Client: My target is a bacterial DUF5615 domain-containing protein: MRIKLDENLPVELVEDLQALGHEVDSVVSEGLAGQPDSIVADAARRRHRVLFTLDKGLGDIRRFPPRRHSGVVLFRLSSSRGRGAVRKAVLGSLPRIDGGRVAGRLLVVTEGSIRARR

The starting nanobody is: QVQLQESGGGLVQAGGSLRLSCAASGNISSSDNMGWYRQAPGKEREFVAGIIIFDVTGYADSVKGRFTISRDNAKNTVYLQMNSLKPEDTAVYYCAVLKKGSRKSVLGADYWGQGTQVTVSS

Predicted structure:
């Protein structure tokens, strides 16, 4: 996958995902930290990258229609407390994400499920 | 500071199987990222499989479902089980280590083995 990491995800995931063969950049490394969701989503769309995020605002299909982007994976990790727990949860979800189509979809990932929204 | 030695390559008929091993020695820990890459004649070196923290694995699309990476941390050894081999899998296979926070080498790997030849005949 070609992945853009939103600023609220652990930076360690860049090297982790690259070591698994993914092409990865981050909102932070491109100087987009603190920018509105629309700017971040558009940056991912223009680069044909799947956006990984914790920001529930990017799950609003009225504002960010799935057909208008290259994929969004929203992690809803209700029990996560720290960078290590988030990192582990994201990495643990990869087989389920990688096994399906992501382009033009919103995937909502929890510890126990993945739901696609249209 | 890390030495890598691949083994298990050879000549095999299409549809056959091989198991590659990569023994790591030196300054290495179970939290280091390890992987397999390959290079066919006239092509650039490409990612094949990786294994990282929590034993999370990843594969190139061309090998998914046919190859399996695994690790024995007690022996600092990484394996690549290659099943249903195709002539297109013919390449030199390299083991690699990616140390955390390092950006010293090609494809993000810090240390490379010498390579082992895999040849798949039709």
């Amino acid at each position: 996958m070609r992945i853009k990491l939103d600023e609220n995800l652990p930076v360690e995931l860049v090297e982790d995902l690259q070591a698994l063969g993914h092409e990865v950049d981050s909102v932070v490394s491109e100087g987009l930290a603190g920018q509105p969701d629309s700017i971040v989503a558009d940056a991912a769309r223009r680069r044909h990258r799947v956006l990984f995020t914790l920001d529930k605002g990017l799950g609003d299909i009225r504002r960010f229609p799935p057909r208008r982007h290259s994929g969004v994976v929203l992690f809803r990790l209700s029990s996560s407390r720290g960078r290590g727990a988030v990192r582990k949860a994201v990495l643990g979800s990869l087989p389920r994400i990688d096994g399906g189509r992501v382009a033009g979809r919103l995937l909502v990932v929890t510890e126990g499920s993945i739901r696609a929204r249209r | 500071q890390v030495q890598l030695q691949e083994s298990g390559g050879g000549l095999v008929q299409a549809g056959g199987s091989l198991r590659l091993s990569c023994a790591a020695s030196g300054n290495i820990s179970s939290s280091d990222n390890m992987g397999w890459y390959r290079q066919a004649p006239g092509k650039e070196r490409e990612f094949v499989a990786g294994i990282i923290i929590f034993d999370v694995t990843g594969y190139a699309d061309s090998v998914k479902g046919r190859f399996t990476i695994s690790r024995d941390n007690a022996k600092n050894t990484v394996y690549l089980q290659m099943n249903s081999l195709k002539p297109e899998d013919t390449a030199v296979y390299y083991c690699a280590v990616l140390k955390k926070g390092s950006r010293k080498s090609v494809l993000g790997a810090d240390y490379w083995g010498q390579g082992t030849q895999v040849t798949v005949s039709s």

How does it sit?

Consultant: Every structure and binding change here is a computational prediction, not an observation. Numbering is sequential along each chain, not an antibody scheme, and residues are the binder's unless I call them the target's.

The site is mostly helical. CDR2's Ile52, Ile53, Phe54 and Val56 cover target Asp16, Leu20, Arg87, Lys88 and Leu91. Asn33 rests on target Ala19, and framework Phe47 on target Leu20 and Gly21. Lys64 forms a salt bridge with target Asp98. In CDR3, Gly101's backbone hydrogen-bonds to target Glu15, while Lys100 lies near the like-charged target Arg87.

Client: In the first trial, do I52L and K100R leave binding increased, decreased or unchanged?

Consultant: Decreased, by prediction. Leu52 keeps isoleucine's partners, and Arg100 gains salt bridges to target Glu15 and Asp16. However, Ile53 loses target Arg87 and Phe54 loses target Leu91, so leucine's different branching may unsettle CDR2.

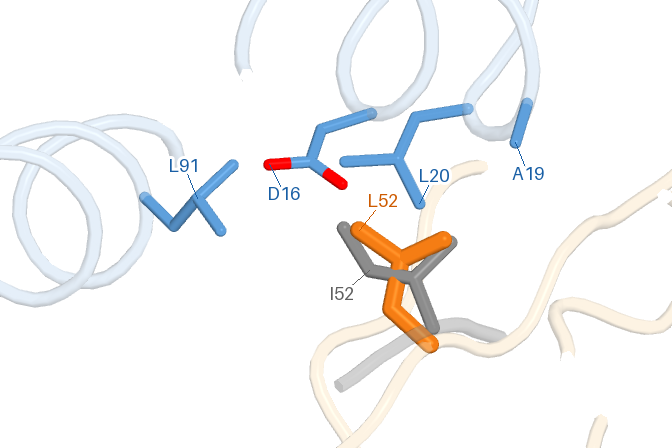
I52L near target Asp16, Leu20 and Leu91, with the old side chain gray, the new one orange and target residues blue. The close-ups each come from a single predicted structure, whose polar contacts are dashed; a bond that most other predictions lack is treated as absent in the text.

Client: Does L98G with K100R favour binding or disfavour it?

Consultant: The model favours it, making this the best design so far. Arg100 remains near target Arg87, but its guanidinium can serve several partners: it bridges to target Glu15 and Asp16 and hydrogen-bonds to target Glu12's backbone. Ile52 gains target Ala19. Position 98 makes no lasting contact either way, so arginine is the likelier contributor, though neither change is tested alone.

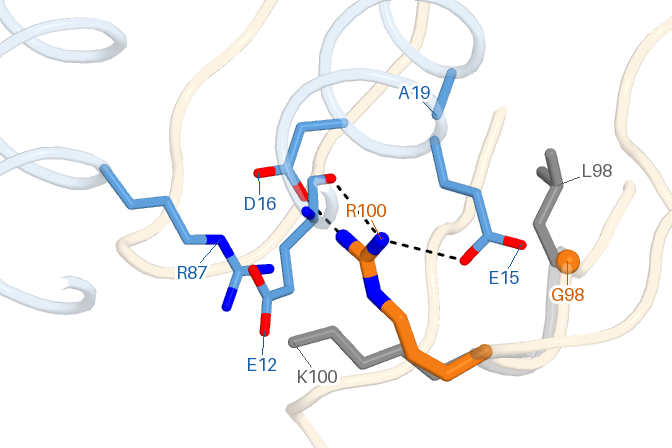
K100R and L98G, with target Glu12, Glu15, Asp16 and Arg87.

Client: Any binding penalty from V56Q?

Consultant: Yes, a large predicted penalty, with no reliable placement on the target. Valine sits against target Leu20 and Leu91, a greasy surface that probably cannot satisfy glutamine's polar amide.

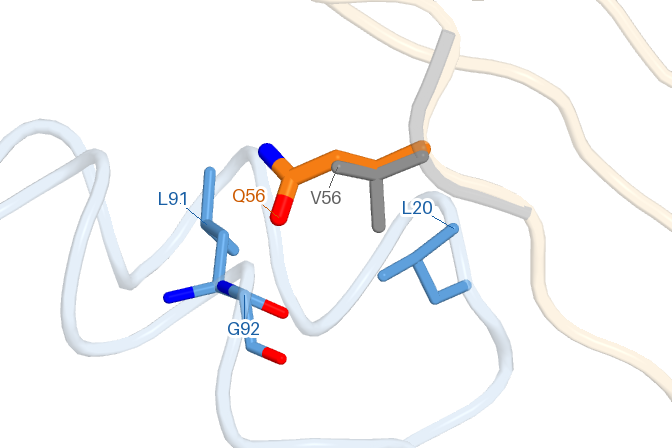
V56Q laid onto the earlier pose, beside target Leu20 and Leu91.

Client: Do I53L and G101S weaken the interaction?

Consultant: Yes, the modelled interaction weakens. Leu53 only grazes target Arg87, Ser101 loses glycine's backbone hydrogen bond to target Glu15, and Phe54 slips off target Leu91. Either change could be responsible.

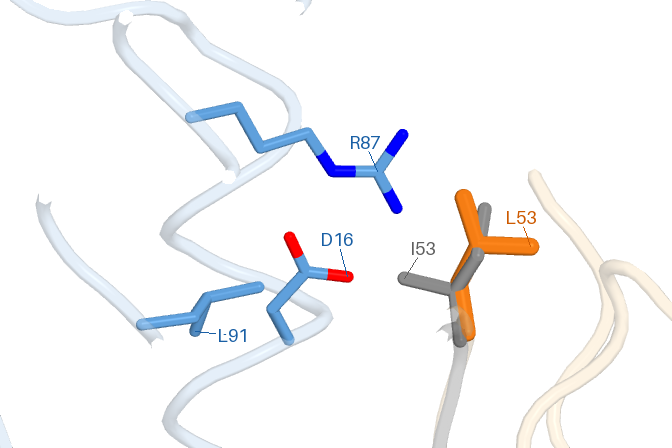
I53L near target Asp16, Arg87 and Leu91.

Client: How does F54W change affinity?

Consultant: It raises predicted affinity, so Trp54 joins the best design so far. It keeps phenylalanine's contacts with target Lys88 and Leu91 and adds target Arg87. The broader ring plausibly suits the long stems of those basic side chains.

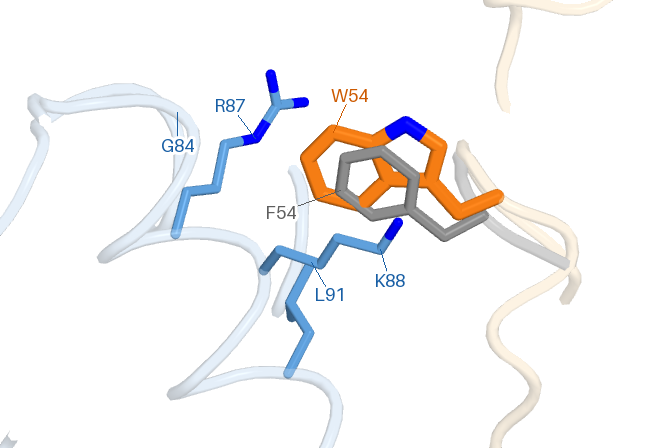
F54W beside target Arg87, Lys88 and Leu91.

Client: Would I53P strengthen the grip?

Consultant: No, it is expected to weaken it. Isoleucine leans on target Arg87, whereas proline hardly reaches it. Leucine also loses that packing, which suggests isoleucine's shape matters.

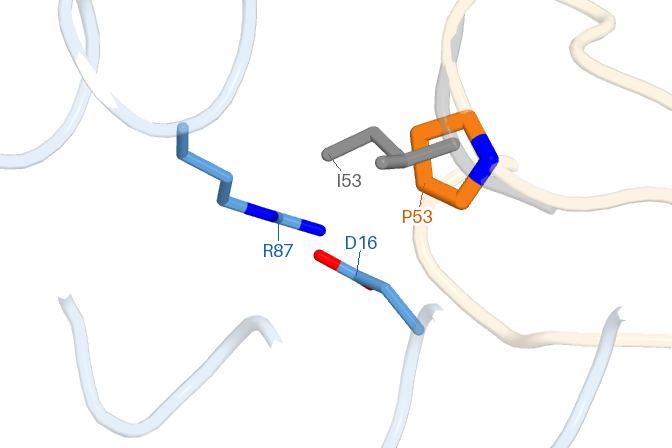
I53P near target Asp16 and Arg87.

Client: How would you classify binding after W54E?

Consultant: Decreased, in the model. Glutamate might seem a match for target Arg87 and Lys88, but it holds none of tryptophan's contacts. Val56 also loses target Leu91, and a regained bridge from Lys64 to target Asp98 doesn't compensate. Ring packing seems to matter more here than opposite charge.

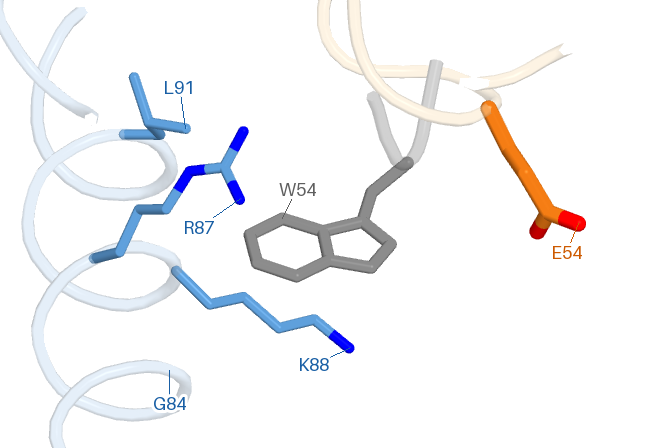
W54E near target Arg87, Lys88 and Leu91.

Client: Is G58D with S102G favourable or unfavourable?

Consultant: Strongly unfavourable by prediction, leaving no trustworthy bound arrangement. Beforehand, Gly58 just brushes target Leu20, and Ser102 target Glu15. Aspartate may force bulk and charge against that leucine, although the pair can't be separated.

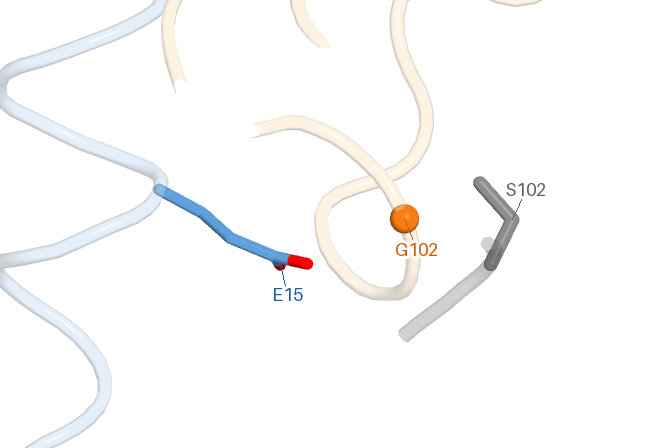
S102G laid onto the earlier pose, near target Glu15.

Client: Does I52V carry a penalty?

Consultant: None is predicted, and no bonus either, so Ile52 stays. The shorter valine keeps target Asp16 and Leu20 but loses target Leu91, while Asn33 gains a hydrogen bond to target Glu15's backbone. Unlike leucine, valine shares isoleucine's branching next to the backbone, perhaps explaining the tolerance.

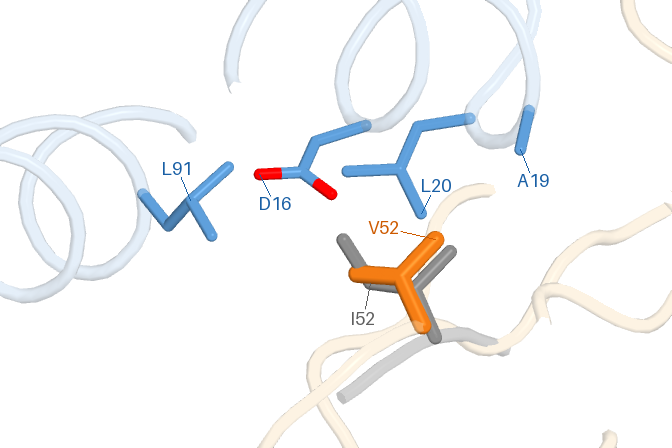
I52V beside target Asp16, Leu20 and Leu91.

Client: Do G58S and G101D weaken the interaction?

Consultant: Yes, severely in the prediction, which finds no dependable docking. Serine may crowd target Leu20. Aspartate puts negative charge where glycine's backbone bonds to target Glu15, inviting repulsion. Either could do the damage.

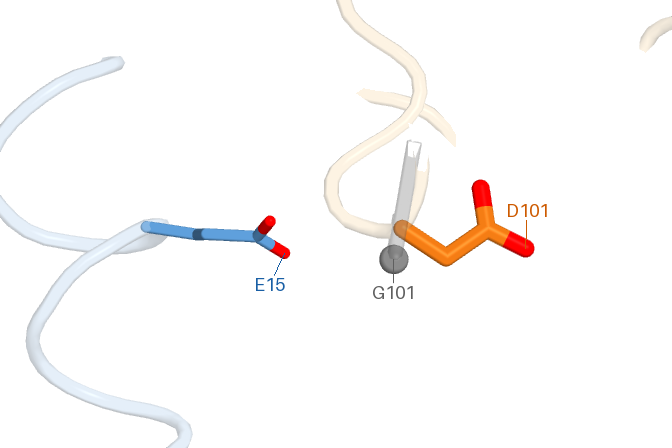
G101D laid onto the earlier pose, near target Glu15.

Client: What do N33D and V56F do to affinity?

Consultant: They raise computed affinity, and both enter the best design so far. Asp33 rests on target Ala19 as asparagine does. Phe56 extends valine's contact with target Leu91 to target Lys88 and Gly92, where the absent side chain may leave room for a ring. That wider coverage is the likelier cause, though it isn't isolated.

Elsewhere, Lys64 bridges to target Asp98, with the like-charged Asp61 nearby. Arg100 packs against target Asp16 but loses its bridge to target Glu15. Ile53 leaves target Arg87, and Trp54 leaves target Leu91.

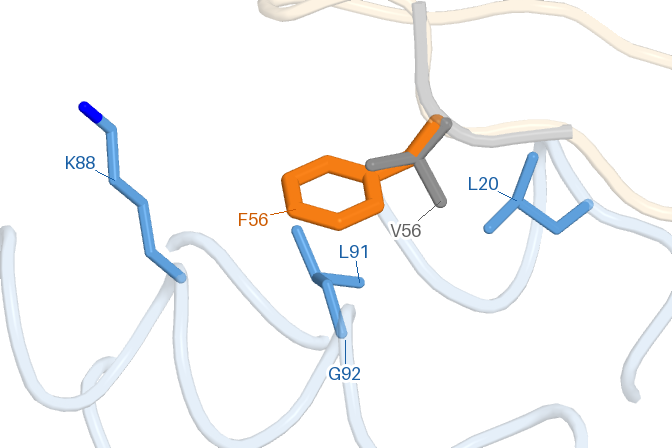
V56F beside target Lys88, Leu91 and Gly92.

Client: Would D33P with F56R strengthen the grip?

Consultant: No, the predicted grip is far weaker. Pro33 still meets target Ala19, but Arg56 keeps only target Leu91, and Lys64's bridge goes. Renewed packing by Ile53 and Trp54 doesn't rescue it. Positive charge probably sits poorly between target Leu91 and Lys88, though proline may also strain CDR1.

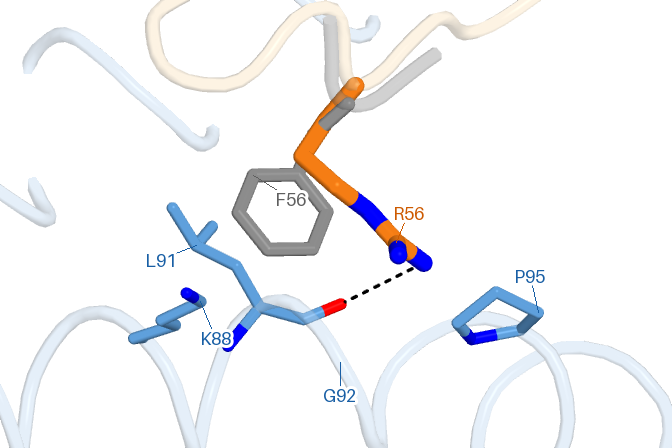
F56R near target Lys88, Leu91 and Gly92.

Client: Classify the effect of D110E.

Consultant: Predicted binding is essentially unchanged, so Asp110 stays. Neither acid at this CDR3 position engages the target. Asp61 moves away from target Asp98 without evident benefit.

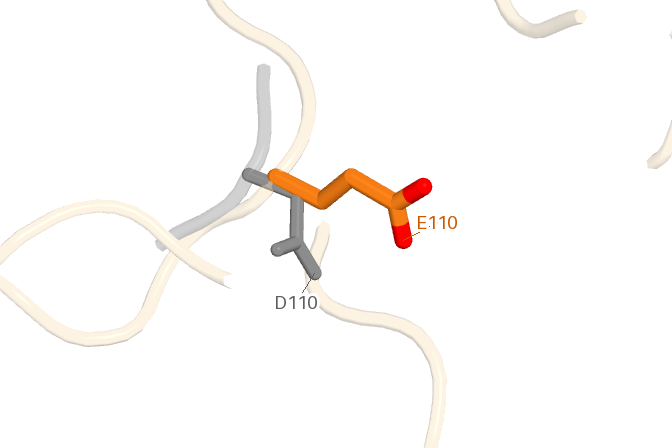
D110E, with no target residue close enough to draw.

Client: Does W54F favour binding or disfavour it?

Consultant: The model disfavours it. Phenylalanine keeps target Lys88 but gives up target Arg87. This mirrors the earlier swap and supports the idea that the larger ring spans both.

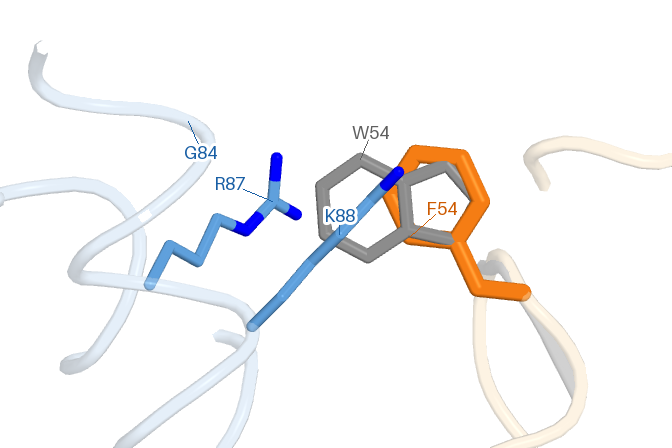
W54F beside target Arg87 and Lys88.

Client: Any penalty from S31T with D110E?

Consultant: Neither penalty nor bonus is expected, and neither change is kept. Both are conservative swaps at positions with no persistent target contact before or after.

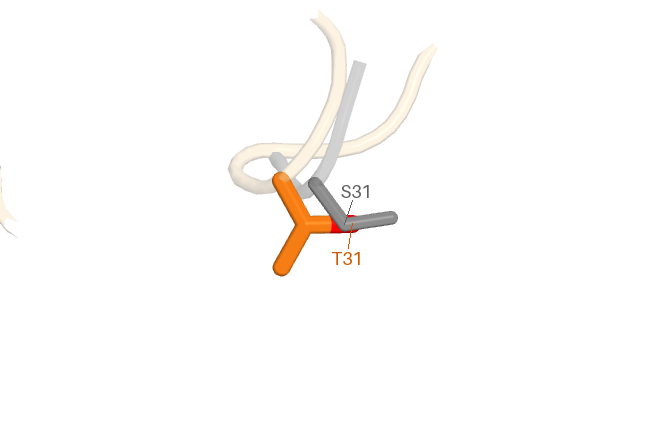
S31T, with no target residue near enough to show.

Client: Does K104S weaken the interaction?

Consultant: No, the modelled interaction is essentially unaffected, and Lys104 stays. Neither residue holds on to the target, so this CDR3 charge seems dispensable.

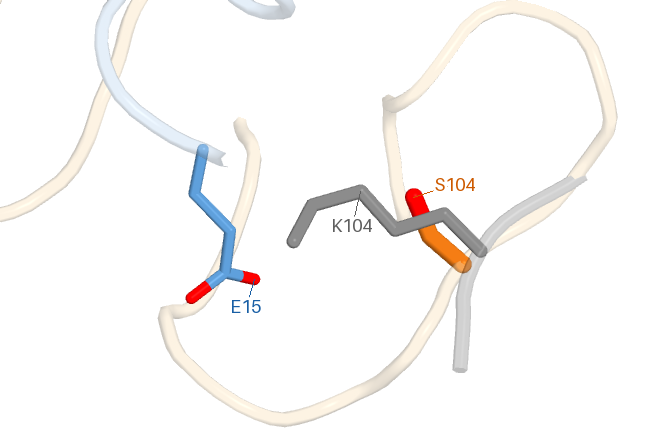
K104S, with target Glu15.

Client: How do G58S and K104F change affinity?

Consultant: They sharply lower predicted affinity, and no credible complex emerges. Lys104 has no steady partner to lose, while Gly58 lies close to target Leu20. Every trial replacing Gly58 ends this way, suggesting little room there, though each includes another change.

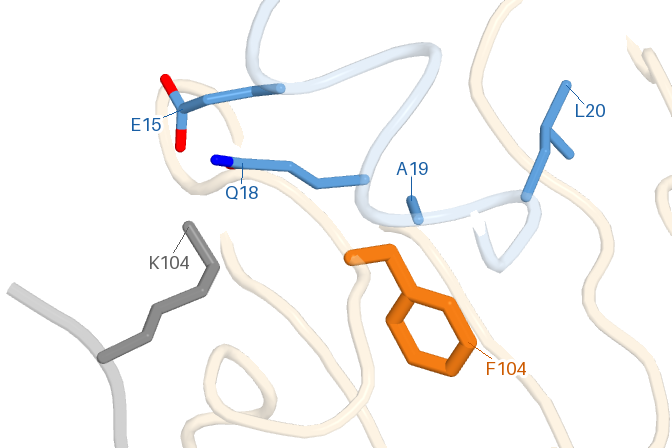
K104F laid onto the earlier pose, near target Glu15, Gln18 and Ala19.

Client: Would F56W strengthen the grip?

Consultant: No, it is predicted to weaken greatly, with no convincing binding position. Phenylalanine fits against target Lys88, Leu91 and Gly92, and tryptophan is presumably too bulky for that space.

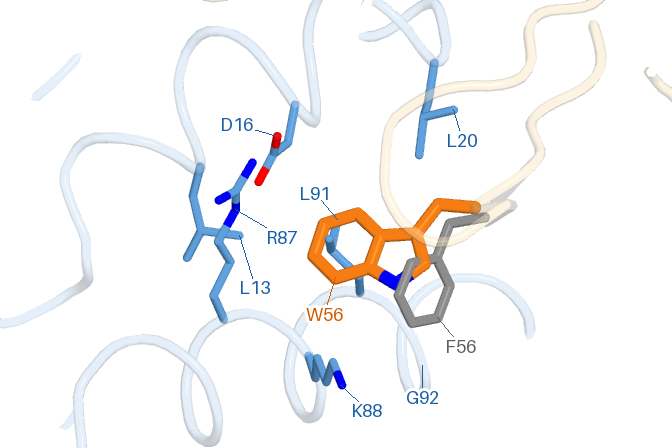
F56W laid onto the earlier pose, near target Lys88, Leu91 and Gly92.

Client: With S31T alone, is binding increased, decreased or unchanged?

Consultant: About unchanged, by prediction, so Ser31 stays. Neither serine nor threonine settles against the target, leaving the extra methyl group little to contribute.

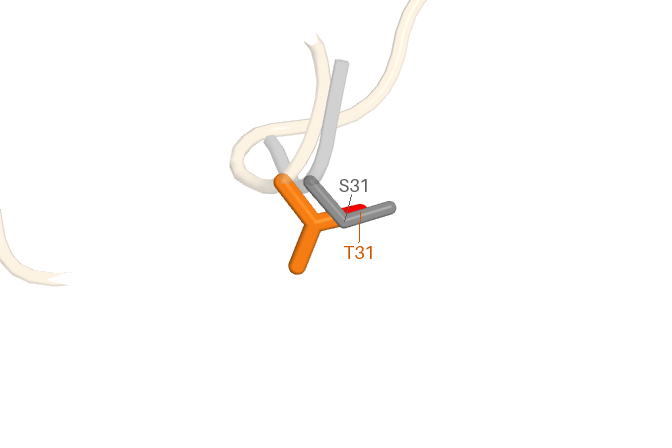
S31T, with no target residue within drawing range.

Client: Which design is best overall?

Consultant: The one carrying N33D, F54W, V56F, L98G and K100R. It is predicted to bind far better than the start, with a confidently modelled interface: QVQLQESGGGLVQAGGSLRLSCAASGNISSSDDMGWYRQAPGKEREFVAGIIIWDFTGYADSVKGRFTISRDNAKNTVYLQMNSLKPEDTAVYYCAVGKRGSRKSVLGADYWGQGTQVTVSS

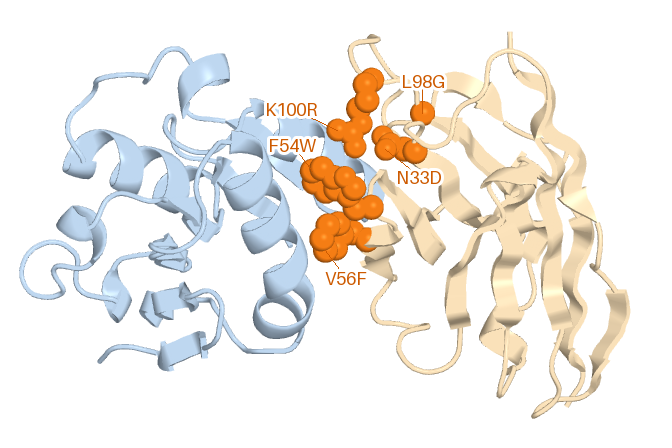
The final complex, with the target pale blue, the binder pale orange and side chains that differ from the start as orange spheres.

Client: So what does this target want from a binder?

Consultant: The predictions favour a closely fitted, nonpolar CDR2. That means isoleucine or valine at 52 against target Leu20, tryptophan at 54 across target Arg87 and Lys88, and phenylalanine at 56 over target Leu91 and Gly92. Isoleucine at 53 fares better than proline, although its own contact fades in the final design.

Around that core, they favour Arg100 facing target Glu12, Glu15 and Asp16, and retaining Gly58 and Gly101, though this evidence comes from paired changes. Asp33, Phe47 and Lys64 complete the interface at target Ala19, Leu20 and Asp98 respectively.

They argue against glutamate at 54, glutamine or tryptophan at 56, and probably arginine at 56 and leucine at 52. Modest changes at 31, 104 and 110 make little predicted difference.